Student: The target is the copper resistance protein CopZ from Enterococcus: MEKTVEMAGLSCEGCAANVRERFEAVAGVQSVSIDLSRKTATVTSDQVVDKAALDQALADTKYKIVNELA

The starting binder is an antibody Fv: VH: QVQLQESGPGLVKPSETLSLTCTVSGYSIEDIDELGWIRQPPGKGLEWIGSIVDDGYTLYNPSLKTRVTISVDTSKNQFSLKLSSVTAADTAVYYCARSFDGYFADEDEDENGFDIWGQGTMVTVSS VL: QSALTQPPSASGSPGQSVTISCTGTSSNIGGLSFVSWYQQHPGKAPKLMIYEDSKRPSGVPDRFSGSKSGNTASLTVSGLQAEDEADYYCSSWDSNYGGVFGGGTKLTVL

Predicted structure:
Amino acid sequence: MEKTVEMAGLSCEGCAANVRERFEAVAGVQSVSIDLSRKTATVTSDQVVDKAALDQALADTKYKIVNELA
Amino acid sequence: QVQLQESGPGLVKPSETLSLTCTVSGYSIEDIDELGWIRQPPGKGLEWIGSIVDDGYTLYNPSLKTRVTISVDTSKNQFSLKLSSVTAADTAVYYCARSFDGYFADEDEDENGFDIWGQGTMVTVSS
Amino acid sequence: QSALTQPPSASGSPGQSVTISCTGTSSNIGGLSFVSWYQQHPGKAPKLMIYEDSKRPSGVPDRFSGSKSGNTASLTVSGLQAEDEADYYCSSWDSNYGGVFGGGTKLTVL
């Protein structure tokens, strides 16, 4: 399963690394790919991962999911 | 205008801890996206040591990770590098640098990469 | 060994163009990571010349251009001037190693 989200606050490679690590810690997530050019994160998982779980992984950060993409 | 200035001892004995401070002026360190330490041995290339991002998320070069600590002192608008158990191989010019994201500016016009560097400080590891 | 491979030297005459290559892997340049280029004159801090593969910071002349294809990035300096004589470093983000630099290229203006 893949889910792509559009992000606010993704500005640097270290920022992308932070978000990647946080999303990878979400249950069922197998891998995360960050596209800084498009400001998107693509989450590959073996179970359903909803926006709320990803939002919780970003708690206490400046990063925010602004759209869920197909 | 943002400026970065490295400070610390220029001479460190083998097996001791190298300790440097980068003072940031013209900008609050709490609003930065990434602050990094980069070093350059004499006559050699640049090596990324590590960075601190957002509210204290640290990233380290895996080859140095067990010996490196990067931290922030927001009350002094400073961030620091500690490198433990130094050897002659750690002799280098040490730079601090920042990568800026205009979070409150249009993201489409943000500059990535280390756009502001300190002047560098030479640290020699010698007995 | 640098994670990114650059030629150790390059040269050209005033007014000519020189291209410096930077070759990495799919875990850095060939992936989703941006490439940056830095210029360093002797005794000075590096200066950002190219970011996001091909963009120039304000104040960098348009005779400096960057490009990327596959695992290879290129910096082209056209209309060479004596002041362009410096060391040039490419940089990217590696998914395993974090920030990585090329070994540097010494550009000589003949």

Where do they meet?

Tutor: Around CopZ's Ser11 loop and the following helix, including Glu13, Gly14, Ala17, Asn18 and Glu21, with Asp35 to Ser37, Lys62 and Tyr63 alongside. All structures and outcomes here are computed, not measured. Binder residues carry VH or VL and are numbered sequentially along each chain; unlabelled residues are CopZ's. Each trial modifies the reference, the best design so far.

Student: VH Asn112 only grazes Ser11 and Cys12. What does VH Asn112Tyr do to binding?

Tutor: Predicted strength increases, making this the reference. The tyrosine lies against Ser11, Cys12 and Leu36 and hydrogen-bonds to Lys39 and the Leu10 backbone. Its ring probably fills space that asparagine leaves empty.

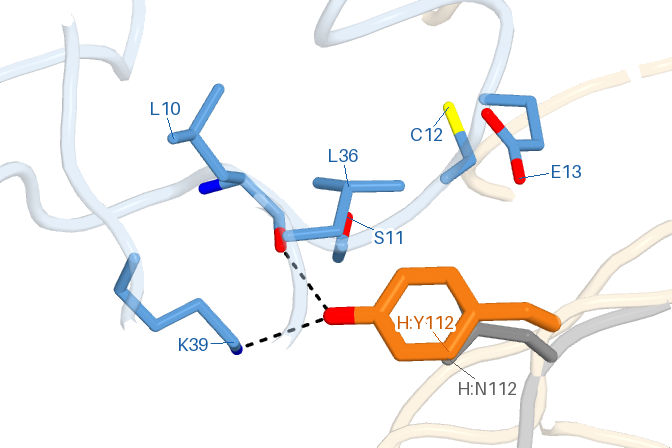
VH Asn112Tyr near Leu10, Ser11, Cys12, Leu36 and Lys39, with the old side chain gray, the new orange and the target blue. Dashes in these pictures mark polar contacts in a single prediction; the description keeps to bonds found in a majority of the models.

Student: VH Leu59 rests on Gly14, while VL Ser95 has no lasting contact. Does VH Leu59Asn + VL Ser95Tyr attach better?

Tutor: Yes, in the model, and both are kept. The asparagine only skims Gly14 and Ala17, but the tyrosine lies against Arg20 and hydrogen-bonds to it and Glu24. That reach may explain the gain, though neither change is tested alone.

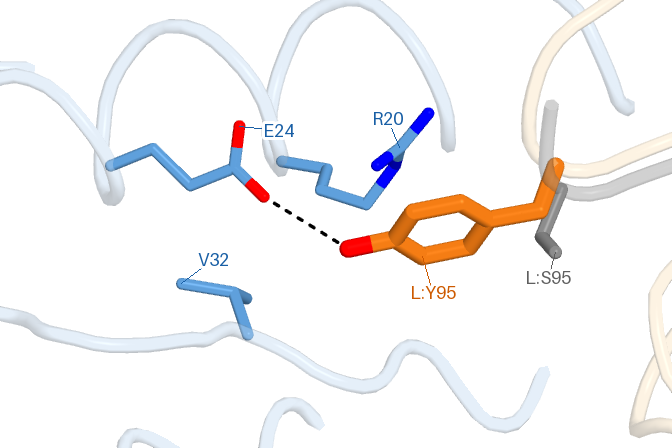
VL Ser95Tyr with Arg20, Glu24 and Val32.

Student: VH Asp33 contacts Ser11 and Cys12 and pairs with Lys62; VH Tyr57 covers Ala17, Asn18 and Glu21. Is binding impaired by VH Asp33Thr + VH Tyr57Phe?

Tutor: Yes, it is predicted to be. Both still pack, but the Lys62 salt bridge and hydrogen bonds to Ser11 and Glu21 disappear. Either residue's lost polar contacts could be responsible.

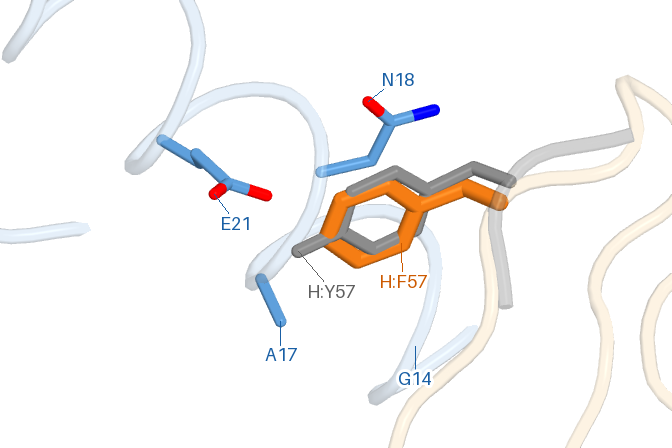
VH Tyr57Phe with Gly14, Ala17, Asn18 and Glu21.

Student: VH Asp101 sits against Ser11, and VH Glu111 has no stable partner. What is the impact of VH Asp101Ser + VH Glu111Ile?

Tutor: Computed strength increases, so both join the reference. The serine hardly meets Ser11 and the isoleucine finds no partner, so contacts don't explain it. Shedding two negative charges from an acidic loop might help.

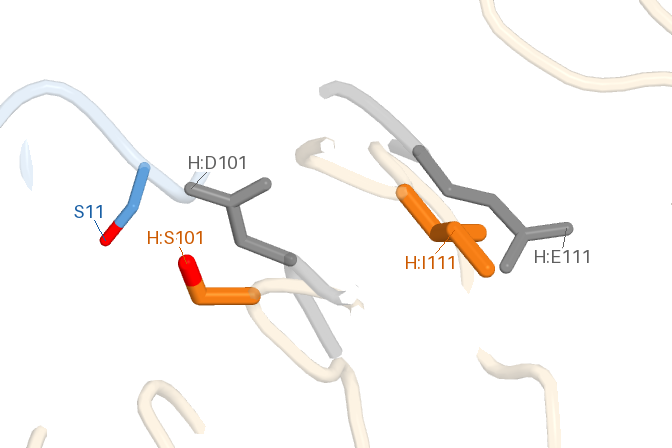
VH Asp101Ser + VH Glu111Ile with Ser11.

Student: VH Val53 rests on Gly14. Does VH Val53Phe attach better?

Tutor: No, less well in the model. The ring reaches Cys12 as well, but VH Asp33 and VH Glu34 lose that cysteine, and VH Glu34 loses its hydrogen bond to the Gly14 backbone. The bulk probably displaces its neighbors.

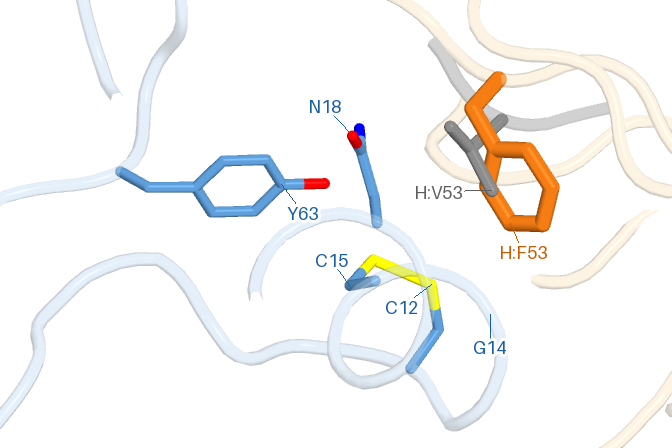
VH Val53Phe with Cys12, Gly14, Cys15, Asn18 and Tyr63.

Student: Does VH Val53Thr, at that same Gly14 contact, impair binding?

Tutor: Yes, by prediction. Threonine touches Gly14 and Cys15, while VH Asp55 loses a salt bridge to Arg22. Since threonine is about valine's size, the spot seems to prefer a nonpolar group.

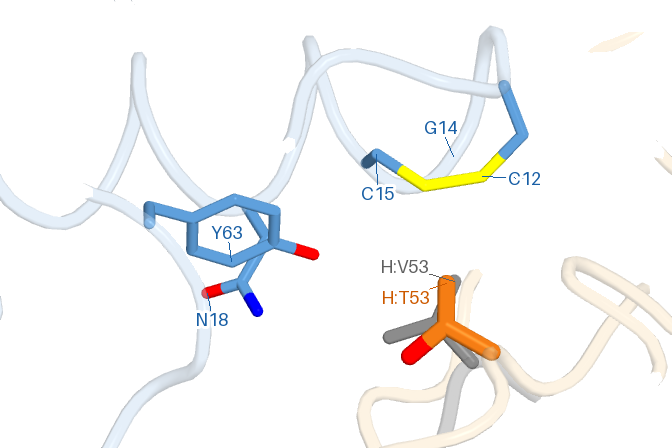
VH Val53Thr with Cys12, Gly14, Cys15, Asn18 and Tyr63.

Student: What about VH Val53Leu + VH Tyr112Gln, replacing the valine on Gly14 and the tyrosine spanning Leu10 to Lys39?

Tutor: Predicted strength decreases. Leucine adds Cys15, but the neighbors lose the same contacts as with phenylalanine. Glutamine makes only a hydrogen bond to the Ser11 backbone. Crowding and the missing ring could both contribute.

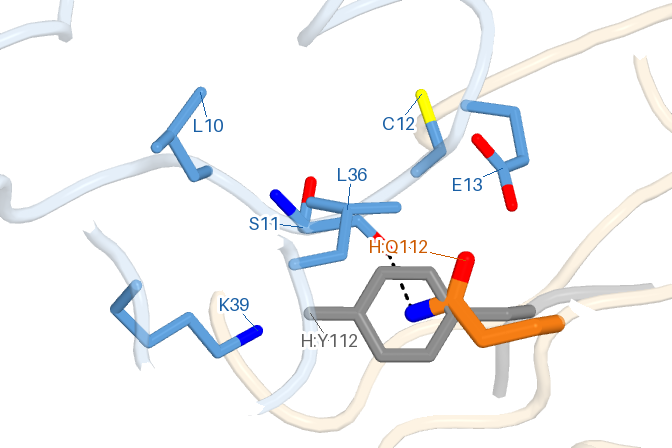
VH Tyr112Gln with Leu10, Ser11, Cys12, Leu36 and Lys39.

Student: VH Asp33 bonds to Ser11 and Lys62, and VL Tyr95 holds Arg20. Does VH Asp33Leu + VL Tyr95His attach better?

Tutor: No, the modelled attachment is weaker. Leucine lies against Ser11, Cys12 and Cys15 without polar bonds. Histidine keeps Arg20 but loses a backbone hydrogen bond there. VH Tyr112 also releases Leu10, so the loop may fit less well.

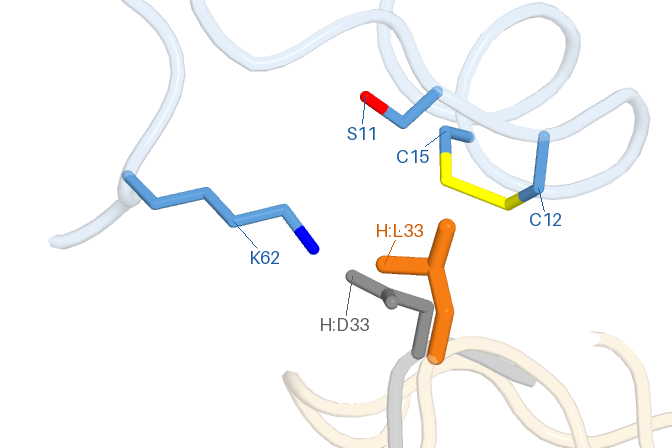
VH Asp33Leu with Ser11, Cys12, Cys15 and Lys62.

Student: Take that aspartate again, and VH Ser99, which brushes Cys12. Is binding impaired by VH Asp33Asn + VH Ser99Ile?

Tutor: Yes, that is the prediction. Asparagine hydrogen-bonds to Ser11 and Lys62 without a charge, isoleucine adds no contact, and VH Tyr112 again releases Leu10. The cost cannot be assigned to either change.

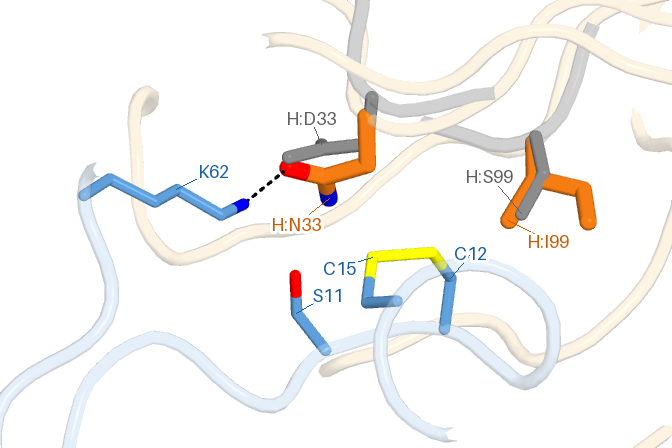
VH Asp33Asn + VH Ser99Ile with Ser11, Cys12, Cys15 and Lys62.

Student: VH Asp55 hydrogen-bonds to Asn18 and pairs with Arg22. What does VH Asp55Asn do?

Tutor: Computed strength decreases. Asparagine makes neither bond, only glancing off Asn18, Arg22 and Thr61. The shapes are similar, so the negative charge probably matters.

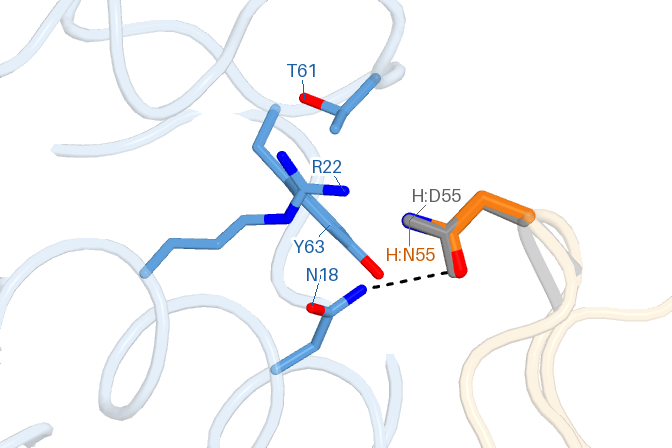
VH Asp55Asn with Asn18, Arg22, Thr61 and Tyr63.

Student: VL Leu32 lies along CopZ's Ile34 and Asp35. Does VL Leu32Ile attach better?

Tutor: No, it is expected to attach less well. Isoleucine touches the same residues, so the contacts offer no explanation.

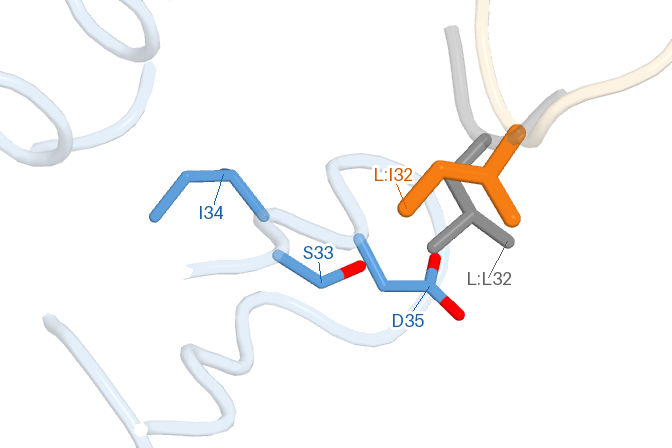
VL Leu32Ile with CopZ's Ser33, Ile34 and Asp35.

Student: VH Tyr57 lies on the helix, bonded to Glu21, and VH Ser99 skims Cys12. Is binding impaired by VH Tyr57Trp + VH Ser99Lys?

Tutor: Yes, in the model. Lysine gains a salt bridge to Glu13, but tryptophan loses Ala17 and the Glu21 hydrogen bond, and VH Tyr112 releases Leu10. The new charge pair apparently cannot cover the losses.

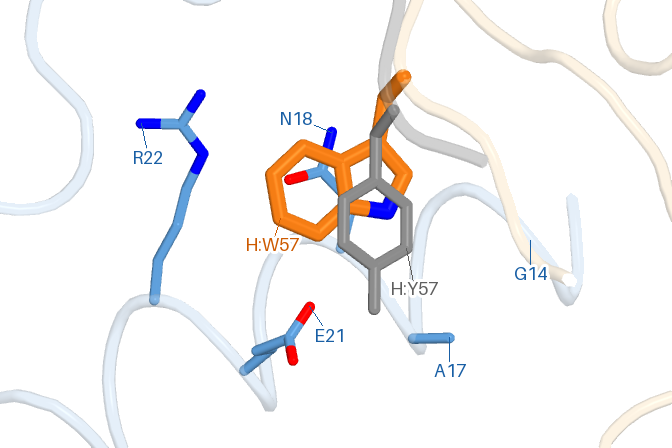
VH Tyr57Trp with Gly14, Ala17, Asn18, Glu21 and Arg22.

Student: VH Asp33 bonds to Ser11 and Lys62. VH Phe100 and VH Asp108 lack steady partners, and VL Phe34 contacts Glu13, Leu36 and Ser37. What is the impact of VH Asp33Ala + VH Phe100Tyr + VH Asp108Glu + VL Phe34Ile?

Tutor: Predicted strength increases, and all four enter the reference. Alanine nestles against Ser11 and Cys12, isoleucine keeps only Leu36, and the other two remain unpartnered. VH Val53 gains Cys12 and VH Ser101 hydrogen-bonds to Ser11, though VH Asp55 loses Arg22. Smaller side chains may let the loop settle closer, but no single change can be credited.

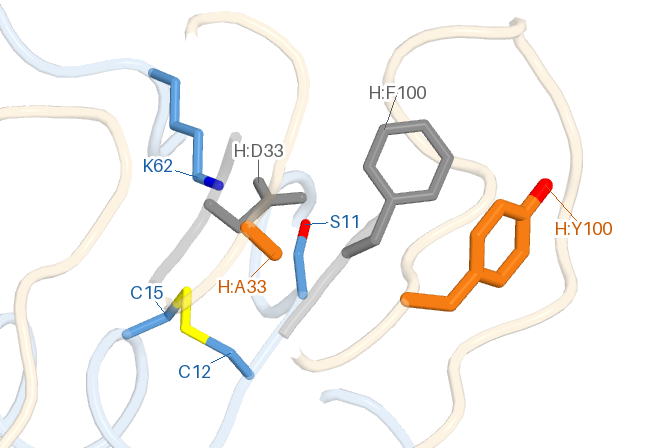
VH Asp33Ala + VH Phe100Tyr with Ser11, Cys12, Cys15 and Lys62.

Student: VH Asn59 grazes Gly14 and Ala17, and VH Ser99 grazes Cys12. VH Tyr103 covers Gly9 and Lys62, and VL Ile34 meets Leu36. Does VH Asn59Asp + VH Ser99Ala + VH Tyr103Val + VL Ile34Val attach better?

Tutor: No, far less well by prediction. The alanine and the VH valine have no lasting contact, the VL valine loses Leu36, and aspartate merely brushes Ala17. Shrinking several side chains probably leaves gaps.

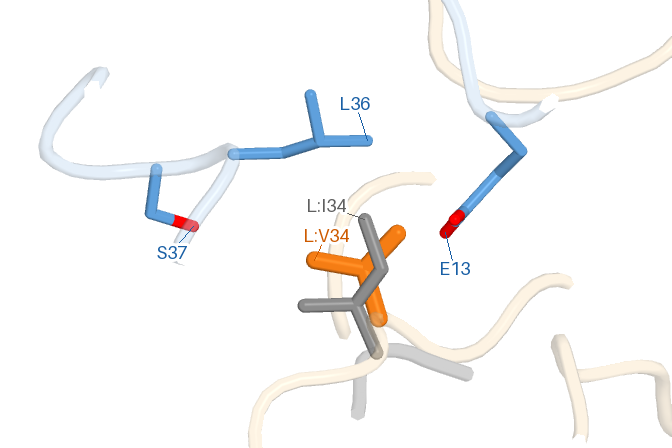
VL Ile34Val with Glu13, Leu36 and Ser37.

Student: VH Ala33 and VH Glu34 flank Cys12, VH Asp110 pairs with Lys39, and VL Trp93 covers Glu13, Gly14 and Ala17. Is binding impaired by VH Ala33Ser + VH Glu34Val + VH Asp110Leu + VL Trp93Arg?

Tutor: Yes, severely in the prediction. No reliable pose emerges, so the new contacts are unknown. Removing a broad ring and two bonding carboxylates together may be too much.

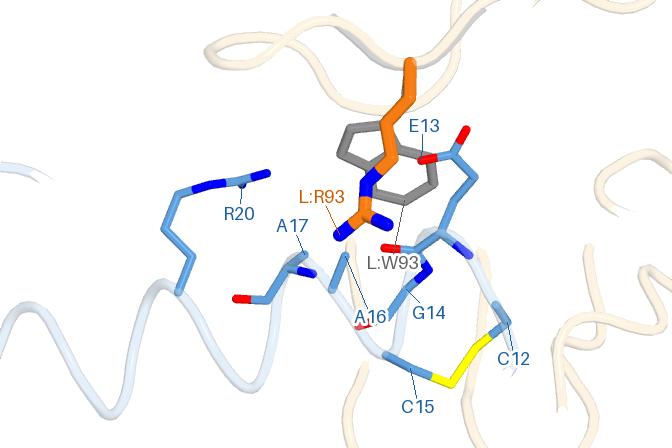
VL Trp93Arg laid onto the earlier design's pose, with Cys12 through Ala17 and Arg20.

Student: VH Tyr57 bonds to Glu21, and VH Tyr112 to Lys39 and the Leu10 and Leu36 backbones. What does VH Tyr57Arg + VH Tyr112Asp do?

Tutor: Computed strength decreases sharply. Arginine forms a salt bridge with Glu21 and aspartate with Lys39, but packing on Ala17, Ser11 and Cys12 goes, as do both backbone bonds. Matching charges seem a poor substitute for these rings.

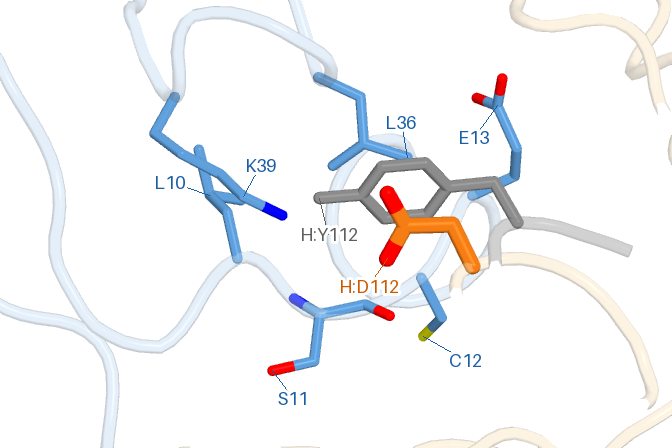
VH Tyr112Asp with Leu10, Ser11, Cys12, Leu36 and Lys39.

Student: VH Val53 touches Cys12 and Gly14, VH Tyr103 Gly9 and Lys62, VH Tyr112 the Ser11 loop, and VL Tyr95 Arg20 and Glu24. Does VH Val53Gly + VH Tyr103Asn + VH Tyr112Leu + VL Tyr95Arg attach better?

Tutor: No, the modelled attachment is much weaker. Glycine and asparagine lose their partners. Leucine keeps Ser11 and Leu36, and arginine keeps Arg20, but neither hydrogen-bonds. The losses probably add up.

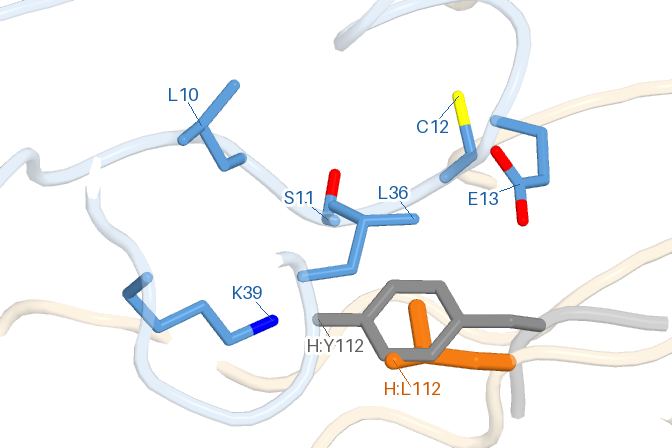
VH Tyr112Leu with Leu10, Ser11, Cys12, Leu36 and Lys39.

Student: Is binding impaired by VH Tyr112Asp alone, at that contact with the loop, Leu36 and Lys39?

Tutor: Yes, greatly, by prediction. Aspartate hardly reaches Ser11, Leu36 or Lys39, and VH Glu34 loses its Gly14 bond. This isolates the position, suggesting that the tyrosine also steadies neighboring contacts.

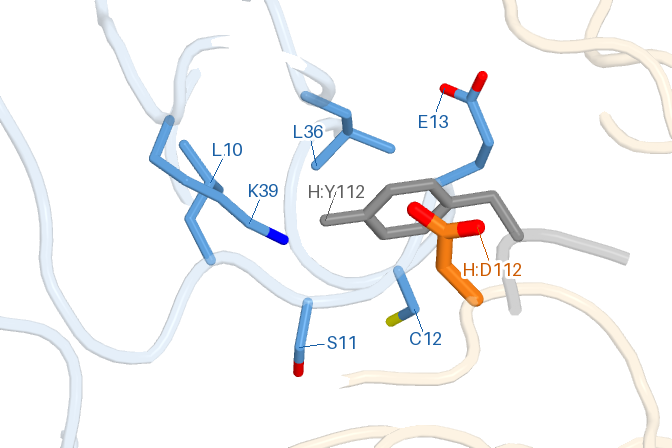
VH Tyr112Asp with Leu10, Ser11, Cys12, Leu36 and Lys39.

Student: Which design is best overall?

Tutor: The reference established by the trial with VH Asp33Ala, predicted to bind far better than the start, with a confidently modelled interface: VH: QVQLQESGPGLVKPSETLSLTCTVSGYSIEDIAELGWIRQPPGKGLEWIGSIVDDGYTNYNPSLKTRVTISVDTSKNQFSLKLSSVTAADTAVYYCARSYSGYFADEEEDIYGFDIWGQGTMVTVSS VL: QSALTQPPSASGSPGQSVTISCTGTSSNIGGLSIVSWYQQHPGKAPKLMIYEDSKRPSGVPDRFSGSKSGNTASLTVSGLQAEDEADYYCSSWDYNYGGVFGGGTKLTVL

It carries VH Asp33Ala + VH Leu59Asn + VH Phe100Tyr + VH Asp101Ser + VH Asp108Glu + VH Glu111Ile + VH Asn112Tyr + VL Phe34Ile + VL Ser95Tyr.

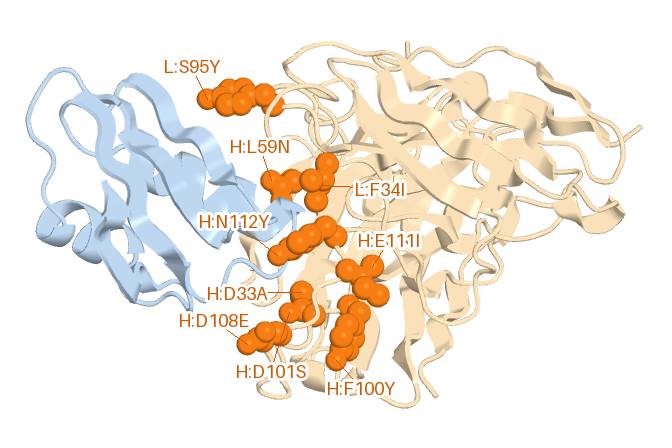
The final complex, target pale blue and binder pale orange, with side chains that differ from the start as orange spheres.

Student: So what does CopZ want from a binder?

Tutor: Most clearly, the predictions favor tyrosine at VH 112, combining ring packing with hydrogen bonds around the Ser11 loop. Single changes also support small, nonpolar valine at VH 53, aspartate at VH 55 and leucine at VL 32.

With less certainty, since they change only in groups, the predictions favor tyrosines at VH 57, VH 103 and VL 95, tryptophan at VL 93, alanine at VH 33, isoleucine at VL 34, and acids at VH 34 and VH 110 for the Gly14 backbone and Lys39. They argue against crowding Cys12 and Gly14, shrinking several contacting side chains together, and trading well-seated rings for salt bridges.